Substitutions in a nanobody designed against dihydroneopterin aldolase

The target was dihydroneopterin aldolase from Ruminobacter.

Target sequence: MQSITNLKEHDTVIINGLVFSCIIGLLPEERVKEQRVIVNAELYTCFDRISESDDIAHTVNYAEAADIIVSESVSCRAETVEFLGNRLINALKERFAESLHGITLEVLKPDILKNVDSVGIRMTRMFKRDI

Starting nanobody, numbered sequentially along the chain: QVQLQESGGGLVQAGGSLRLSCAASERLERILVVGWYRQAPGKEREFVATINKFGRINYADSVKGRFTISRDNAKNTVYLQMNSLKPEDTAVYYCAAWSLTDLIYEKYWGQGTQVTVSS

Predicted structure:
């Protein structure tokens, strides 16, 4: 269980509206035809160490995070957005293990339903806990 | 812009082997994903294999155990080793790459190389 005070002290690296195409879905047509995907991410971290040294090694690099999101999504060819979301969270956690405290991730399919702007999932995972 | 050049296609007997090469105009470390696709006459282009910059590999079910994708970063080249070839593997094989170019994630295609497997 997360402490309420910890939620207010997190800094956030933001990726909004990252658009690309990949294979996603279970339907026969979805296994062969790429679909647009939109990813939104909030990468929870702390900026205190970077403010002291201006050292990029103590930050979450949003350009590198975007590259991870796109390359893992294209390569994994997921059947469900839930599986894709878990794969992306794990890849970002592995890359930014020292700096990343948690993620909120949205994976959206904007072209799936005619009268809906998008459908998809939102997942939140916190990696460090105060017990 | 990423330019891709395939080579290594040809005519081979069923049960034989070929190795395809895809040479890229940019360093492979800067390319997010490289893959092989194929298109038989009268059919849609289909996925064969991909390898991403982090080493993740995927294969189509129809080629698992027979085909192997690999890369050589020093040569800027991705390979497709095709073993135990069958007549149904006959197709034009295309290399594709996904790259970030000018702040846009884009997909690029090669010209294709013909693979013909005779019975």
């Amino acid at each position: 269980m997360q402490s309420i005070t910890n939620l207010k002290e997190h800094d956030t690296v933001i990726i909004n509206g990252l658009v690309f195409s990949c294979i996603i879905g279970l339907l026969p047509e979805e296994r062969v035809k790429e679909q647009r995907v939109i990813v939104n991410a909030e990468l929870y971290t702390c900026f205190d160490r970077i403010s002291e040294s201006d050292d990029i090694a103590h930050t979450v690099n949003y350009a590198e995070a975007a590259d991870i999101i796109v390359s893992e999504s294209v390569s994994c060819r997921a059947e469900t957005v839930e599986f894709l979301g878990n794969r992306l969270i794990n890849a970002l956690k592995e890359r930014f293990a020292e700096s990343l405290h948690g993620i909120t991730l949205e994976v959206l399919k904007p072209d799936i339903l005619k009268n809906v702007d998008s459908v998809g999932i939102r997942m939140t995972r916190m990696f460090k806990r105060d017990i | 812009q990423v330019q891709l050049q395939e080579s290594g296609g040809g005519l081979v007997q069923a049960g034989g082997s070929l190795r395809l090469s895809c040479a890229a105009s940019e360093r492979l470390e800067r390319i997010l994903v490289v893959g092989w696709y194929r298109q038989a006459p009268g059919k849609e282009r289909e996925f064969v294999a991909t390898i991403n910059k982090f080493g993740r590999i995927n294969y189509a079910d129809s080629v698992k155990g027979r085909f192997t994708i690999s890369r050589d970063n020093a040569k800027n080249t991705v390979y497709l080793q095709m073993n135990s070839l069958k007549p149904e593997d006959t197709a034009v094989y295309y290399c594709a790459a996904w790259s970030l170019t000018d702040l846009i994630y884009e997909k690029y295609w090669g010209q294709g190389t013909q693979v013909t497997v005779s019975s």

Nothing was tested in the laboratory, and all structures and effects on binding described here are computed predictions.

1. Val33Ala, in CDR1, improved predicted binding over the starting design and was carried forward. The valine had rested against Ser71 and Val74 on a target helix, whereas alanine only grazed Val74. Meanwhile, the backbone of binder Leu32 gained a hydrogen bond to target Ser71, and binder Asn52 gained bonds to that serine's backbone and side chain. The smaller residue probably let the neighbouring loops settle closer to the helix.

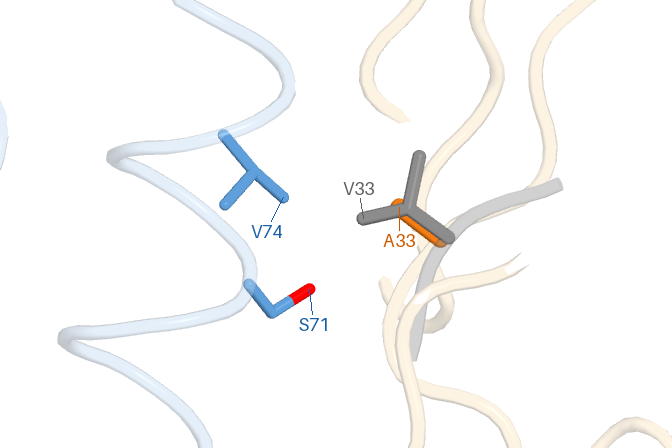
Val33Ala beside target Ser71 and Val74, with the old side chain in gray, the new one in orange and target residues in blue. Throughout, dashed lines are the polar contacts of just the one model drawn; the text follows the consensus of the predictions, so the two can differ.

2. With Arg56Ser, in CDR2, predicted affinity rose, and the substitution was kept. Arginine had formed a salt bridge with target Glu72 but also lay against the like-charged target Arg87. Serine retained a link to Glu72 through a hydrogen bond. Relief of charge repulsion plausibly outweighed the loss of the salt bridge and of the bond from binder Asn52 to the target Ser71 side chain.

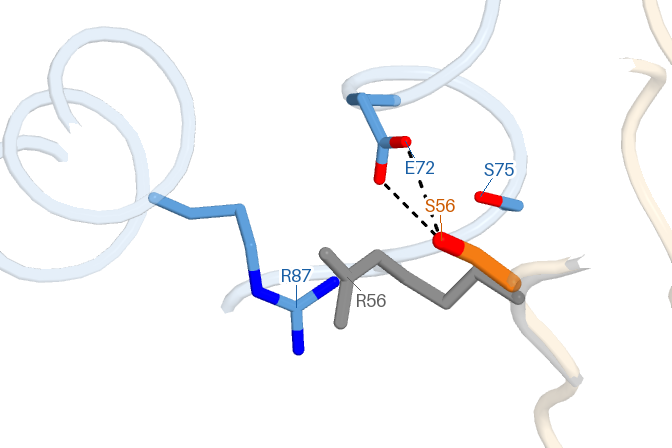
Arg56Ser with target Glu72, Ser75 and Arg87.

3. Ile104Glu, in CDR3, left predicted binding essentially unchanged and was not adopted. Neither side chain made a lasting contact with the target, which may explain why exchanging a hydrophobic residue for an acidic one mattered so little.

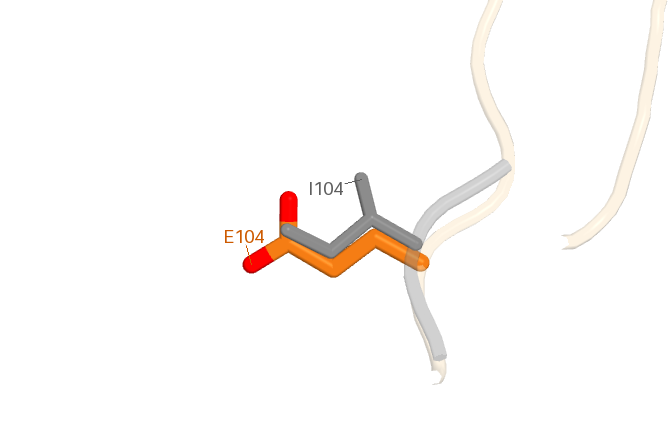
Ile104Glu, with no target residue near enough to be drawn.

4. Leu32Val + Ala33Val + Glu106Ser scored below the best design so far. In CDR1, Val32 still touched target Asp67 and Ser71 but lacked leucine's contact with Val70 and its backbone hydrogen bond to Ser71. Val33 again lay against target Ser71 and Val74, while CDR3 position 106 had no steady partner in either form. Given variant 1, restoring Val33 probably contributed, although the share of each substitution was not resolved.

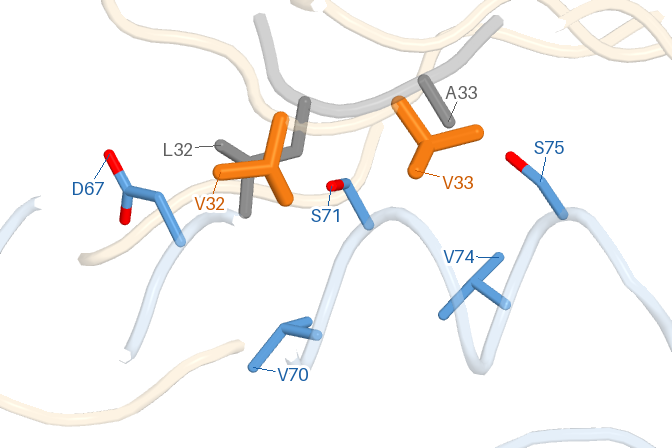
Leu32Val + Ala33Val with target Asp67, Val70, Ser71, Val74 and Ser75.

5. Trp98Lys, in CDR3, gave weaker predicted binding. Lysine preserved tryptophan's contact with target Val74 and added a salt bridge to target Glu34 and a hydrogen bond to the target Ser21 backbone. Binder Ala33 also made fuller contact with Val74. These gains did not account for the outcome; one possibility is that confining and desolvating the lysine cost more than they returned.

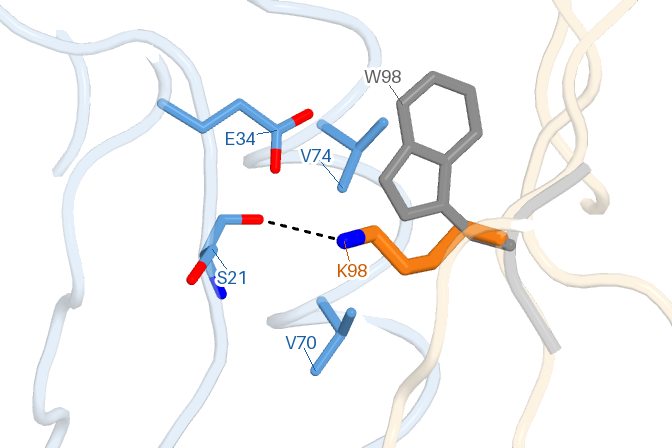
Trp98Lys among target Ser21, Glu34, Val70 and Val74.

6. For Tyr105Leu, also in CDR3, predicted affinity fell. Tyrosine had spanned Leu18 on a target strand and Val70 on the helix while hydrogen-bonding to target Asp67. Leucine touched only Val70, suggesting that hydrophobicity alone could not replace the reach of the ring and its hydroxyl.

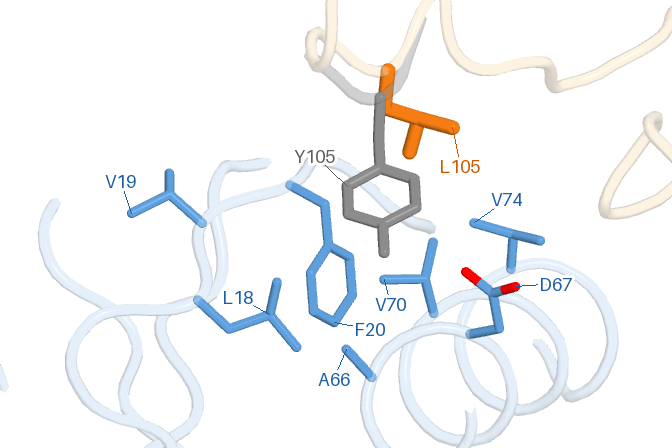
Tyr105Leu with nearby target residues, including Leu18, Phe20, Asp67 and Val70.

7. Asn52Leu, in CDR2, scored far below the best design so far. Asparagine had fitted against target Ser71 and Ser75, with hydrogen bonds to the Ser71 backbone and to Glu72 and Ser75. The variant could not be placed reliably on the target, so its contacts were unknown. Leucine is similar in size but has no polar side-chain group, making loss of this network the likely cause.

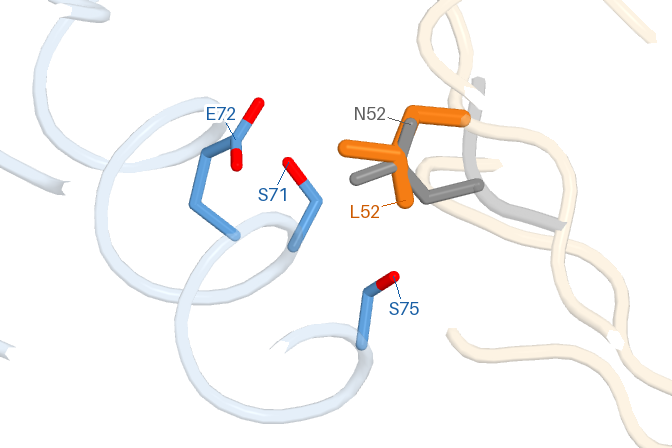
Asn52Leu next to target Ser71, Glu72 and Ser75.

8. Ser56Ile sharply reduced predicted binding. The serine's hydrogen bond to target Glu72 gave way to glancing contacts with Glu72 and Arg87. Binder Asn52 and Asn58 also lost their bonds to the backbones of target Ser71 and Cys76, respectively. A branched, nonpolar side chain appeared both to suit this charged patch poorly and to disturb the rest of CDR2.

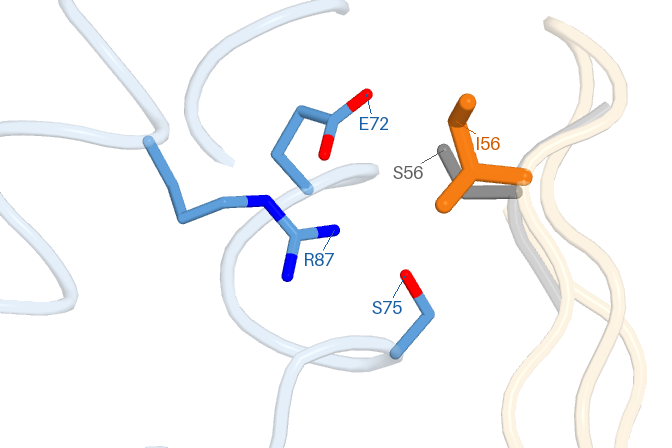
Ser56Ile with target Glu72, Ser75 and Arg87.

9. With Leu32Phe + Lys53Glu + Lys107Phe, which altered all three CDRs, predicted binding was much weaker. No dependable model of the complex emerged. Previously, binder Leu32 had sat against target Asp67, Val70 and Ser71, while binder Lys53 and Lys107 had formed salt bridges with target Asp67 and Glu34, respectively. Crowding at position 32, an acid facing Asp67 and loss of the Glu34 pairing were all plausible causes, but they could not be separated.

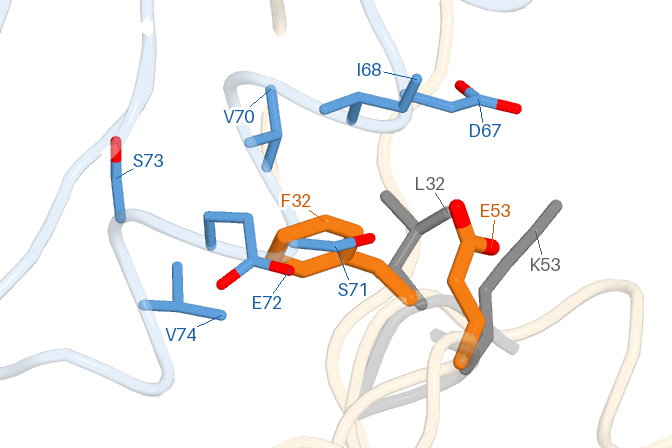
Leu32Phe + Lys53Glu laid onto the earlier design's pose, near target residues including Asp67, Val70 and Ser71.

10. Leu32His + Lys53Asp + Phe54Arg, in CDR1 and CDR2, produced a large fall in predicted affinity. The binding orientation was again uncertain. Binder Phe54 had covered target Asp67, Ile68 and Ser71, alongside the contacts of binder Leu32 and Lys53. The variant made both hydrophobic side chains more polar and reversed the charge facing Asp67, and any of these changes may have contributed.

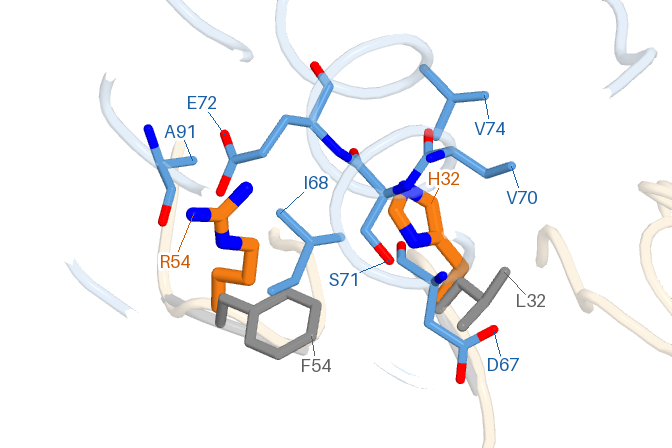
Leu32His + Phe54Arg superimposed on the earlier design's pose, near target residues including Asp67, Ile68, Val70 and Ser71.

11. Leu32Ser weakened predicted binding. Serine kept the packing and backbone hydrogen bond to target Ser71 and formed a bond to Asp67, but no longer reached Val70. Elsewhere, binder Lys53 came to rest against Asp67, and binder Tyr105 traded its contact with target Leu18 and its bond to Asp67 for a bond to the target Ser21 backbone. Leucine's nonpolar bulk thus seemed to cover Val70 and help position Tyr105.

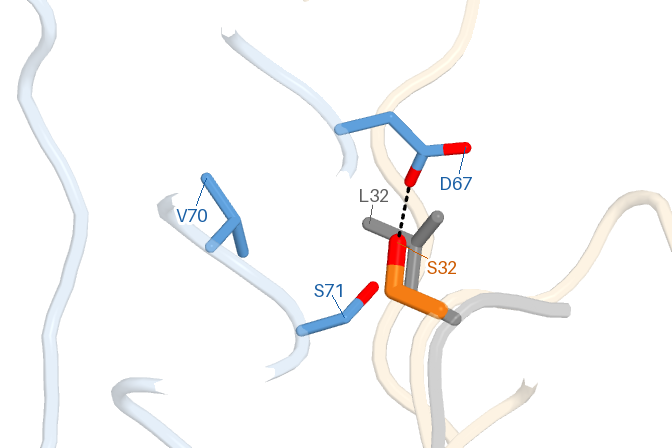
Leu32Ser beside target Asp67, Val70 and Ser71.

12. The CDR3 variant Trp98His + Leu103Gly + Ile104Glu scored above the best design so far, still variant 2, and all three substitutions were carried forward. Histidine maintained the contact with target Val74 and added a hydrogen bond to Glu34 in a target loop. Positions 103 and 104 had no persistent target contact before or after. Binder Tyr105 gained a contact with target Phe20 and lost its bond to Asp67. The histidine bond may have helped, as may a change in loop shape permitted by glycine, but neither was isolated, and Ile104Glu alone had been neutral.

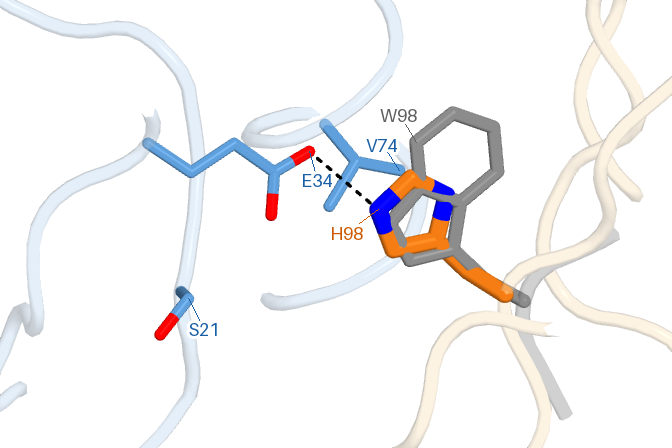
Trp98His with target Ser21, Glu34 and Val74.

13. His98Tyr scored about level with the best design so far, and histidine was retained. Tyrosine gave up the bond to target Glu34, bonded to the target Ser21 backbone instead, and lay against Val70 as well as Val74. The gains and the loss apparently balanced.

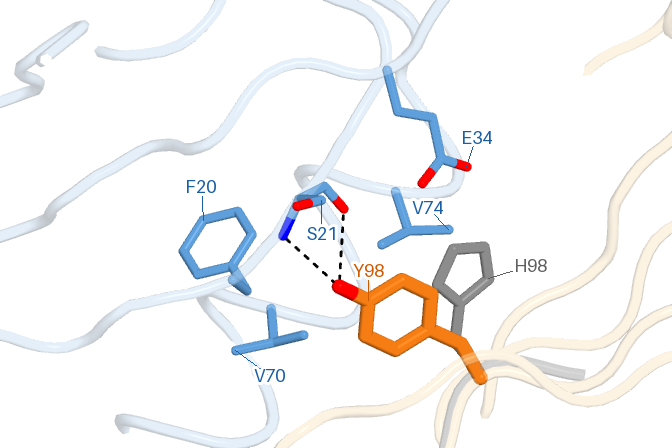
His98Tyr among target Phe20, Ser21, Glu34, Val70 and Val74.

14. After Phe54Tyr, in CDR2, predicted binding was effectively unchanged, so phenylalanine stayed. The new ring still met target Ile68 and Ser71, though no longer Asp67. The shared aromatic packing seemed sufficient, and the added hydroxyl found no hydrogen-bonding partner on the target.

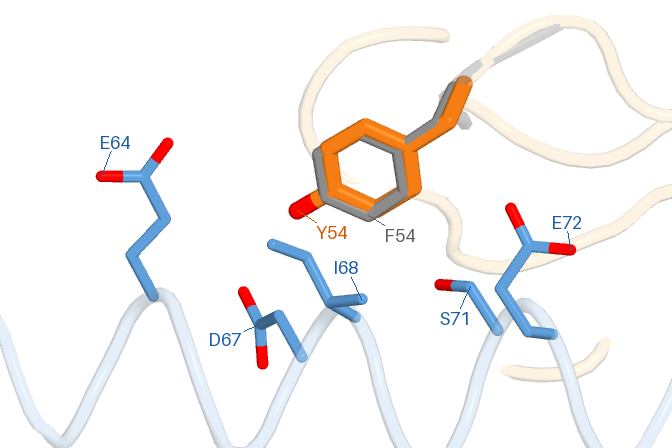
Phe54Tyr with target Glu64, Asp67, Ile68, Ser71 and Glu72.

15. His98Arg made no appreciable difference to predicted affinity and was not adopted. Arginine kept the contact with target Val74, formed a salt bridge with Glu34 and bonded to the Ser21 backbone, while binder Leu32 lost contact with target Asp67. Lysine had engaged the same partners in variant 5 yet reduced predicted binding, albeit relative to tryptophan and in a different CDR3 background. Contacts alone therefore did not explain the preferences at this position.

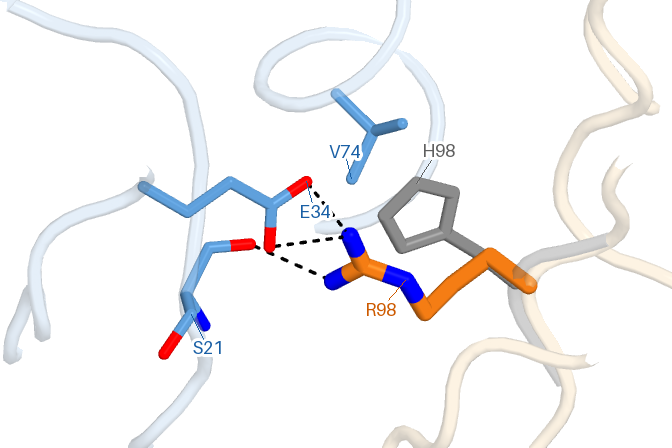
His98Arg beside target Ser21, Glu34 and Val74.

The best design overall was variant 12, which carried Val33Ala + Arg56Ser + Trp98His + Leu103Gly + Ile104Glu. Its predicted binding was far stronger than that of the starting nanobody, and its interface was modelled with confidence.

Final sequence: QVQLQESGGGLVQAGGSLRLSCAASERLERILAVGWYRQAPGKEREFVATINKFGSINYADSVKGRFTISRDNAKNTVYLQMNSLKPEDTAVYYCAAHSLTDGEYEKYWGQGTQVTVSS

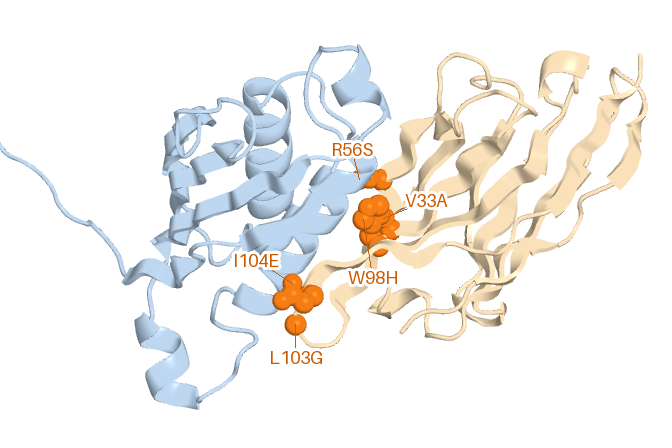
The final complex, with the target in pale blue, the binder in pale orange and the side chains that differ from the start as orange spheres.

Taken together, the predictions favored a binder that fitted closely along the target helix from Asp67 to Cys76. Hydrophobic contact came from binder Leu32, an aromatic ring at position 54, and Tyr105, which reached across to target Leu18 and Phe20; framework Phe47 lay against target Arg77. A small residue at binder position 33 appeared to leave room for this fit. In CDR2, compact polar side chains were favored, with Asn52 and Ser56 supplying hydrogen bonds alongside the unvaried Asn58. Binder Lys53 and Lys107 complemented target Asp67 and Glu34, although neither was changed alone. Position 98 always contacted target Val74 and accepted histidine, tyrosine or arginine about equally in the final background.

The predictions disfavored valine at binder position 33, nonpolar replacements at 52 or 56, arginine at 56 beside target Arg87, lysine in place of Trp98, and shorter side chains at 32 or 105. Combinations that replaced Leu32 while putting an acid at position 53 were also strongly disfavored.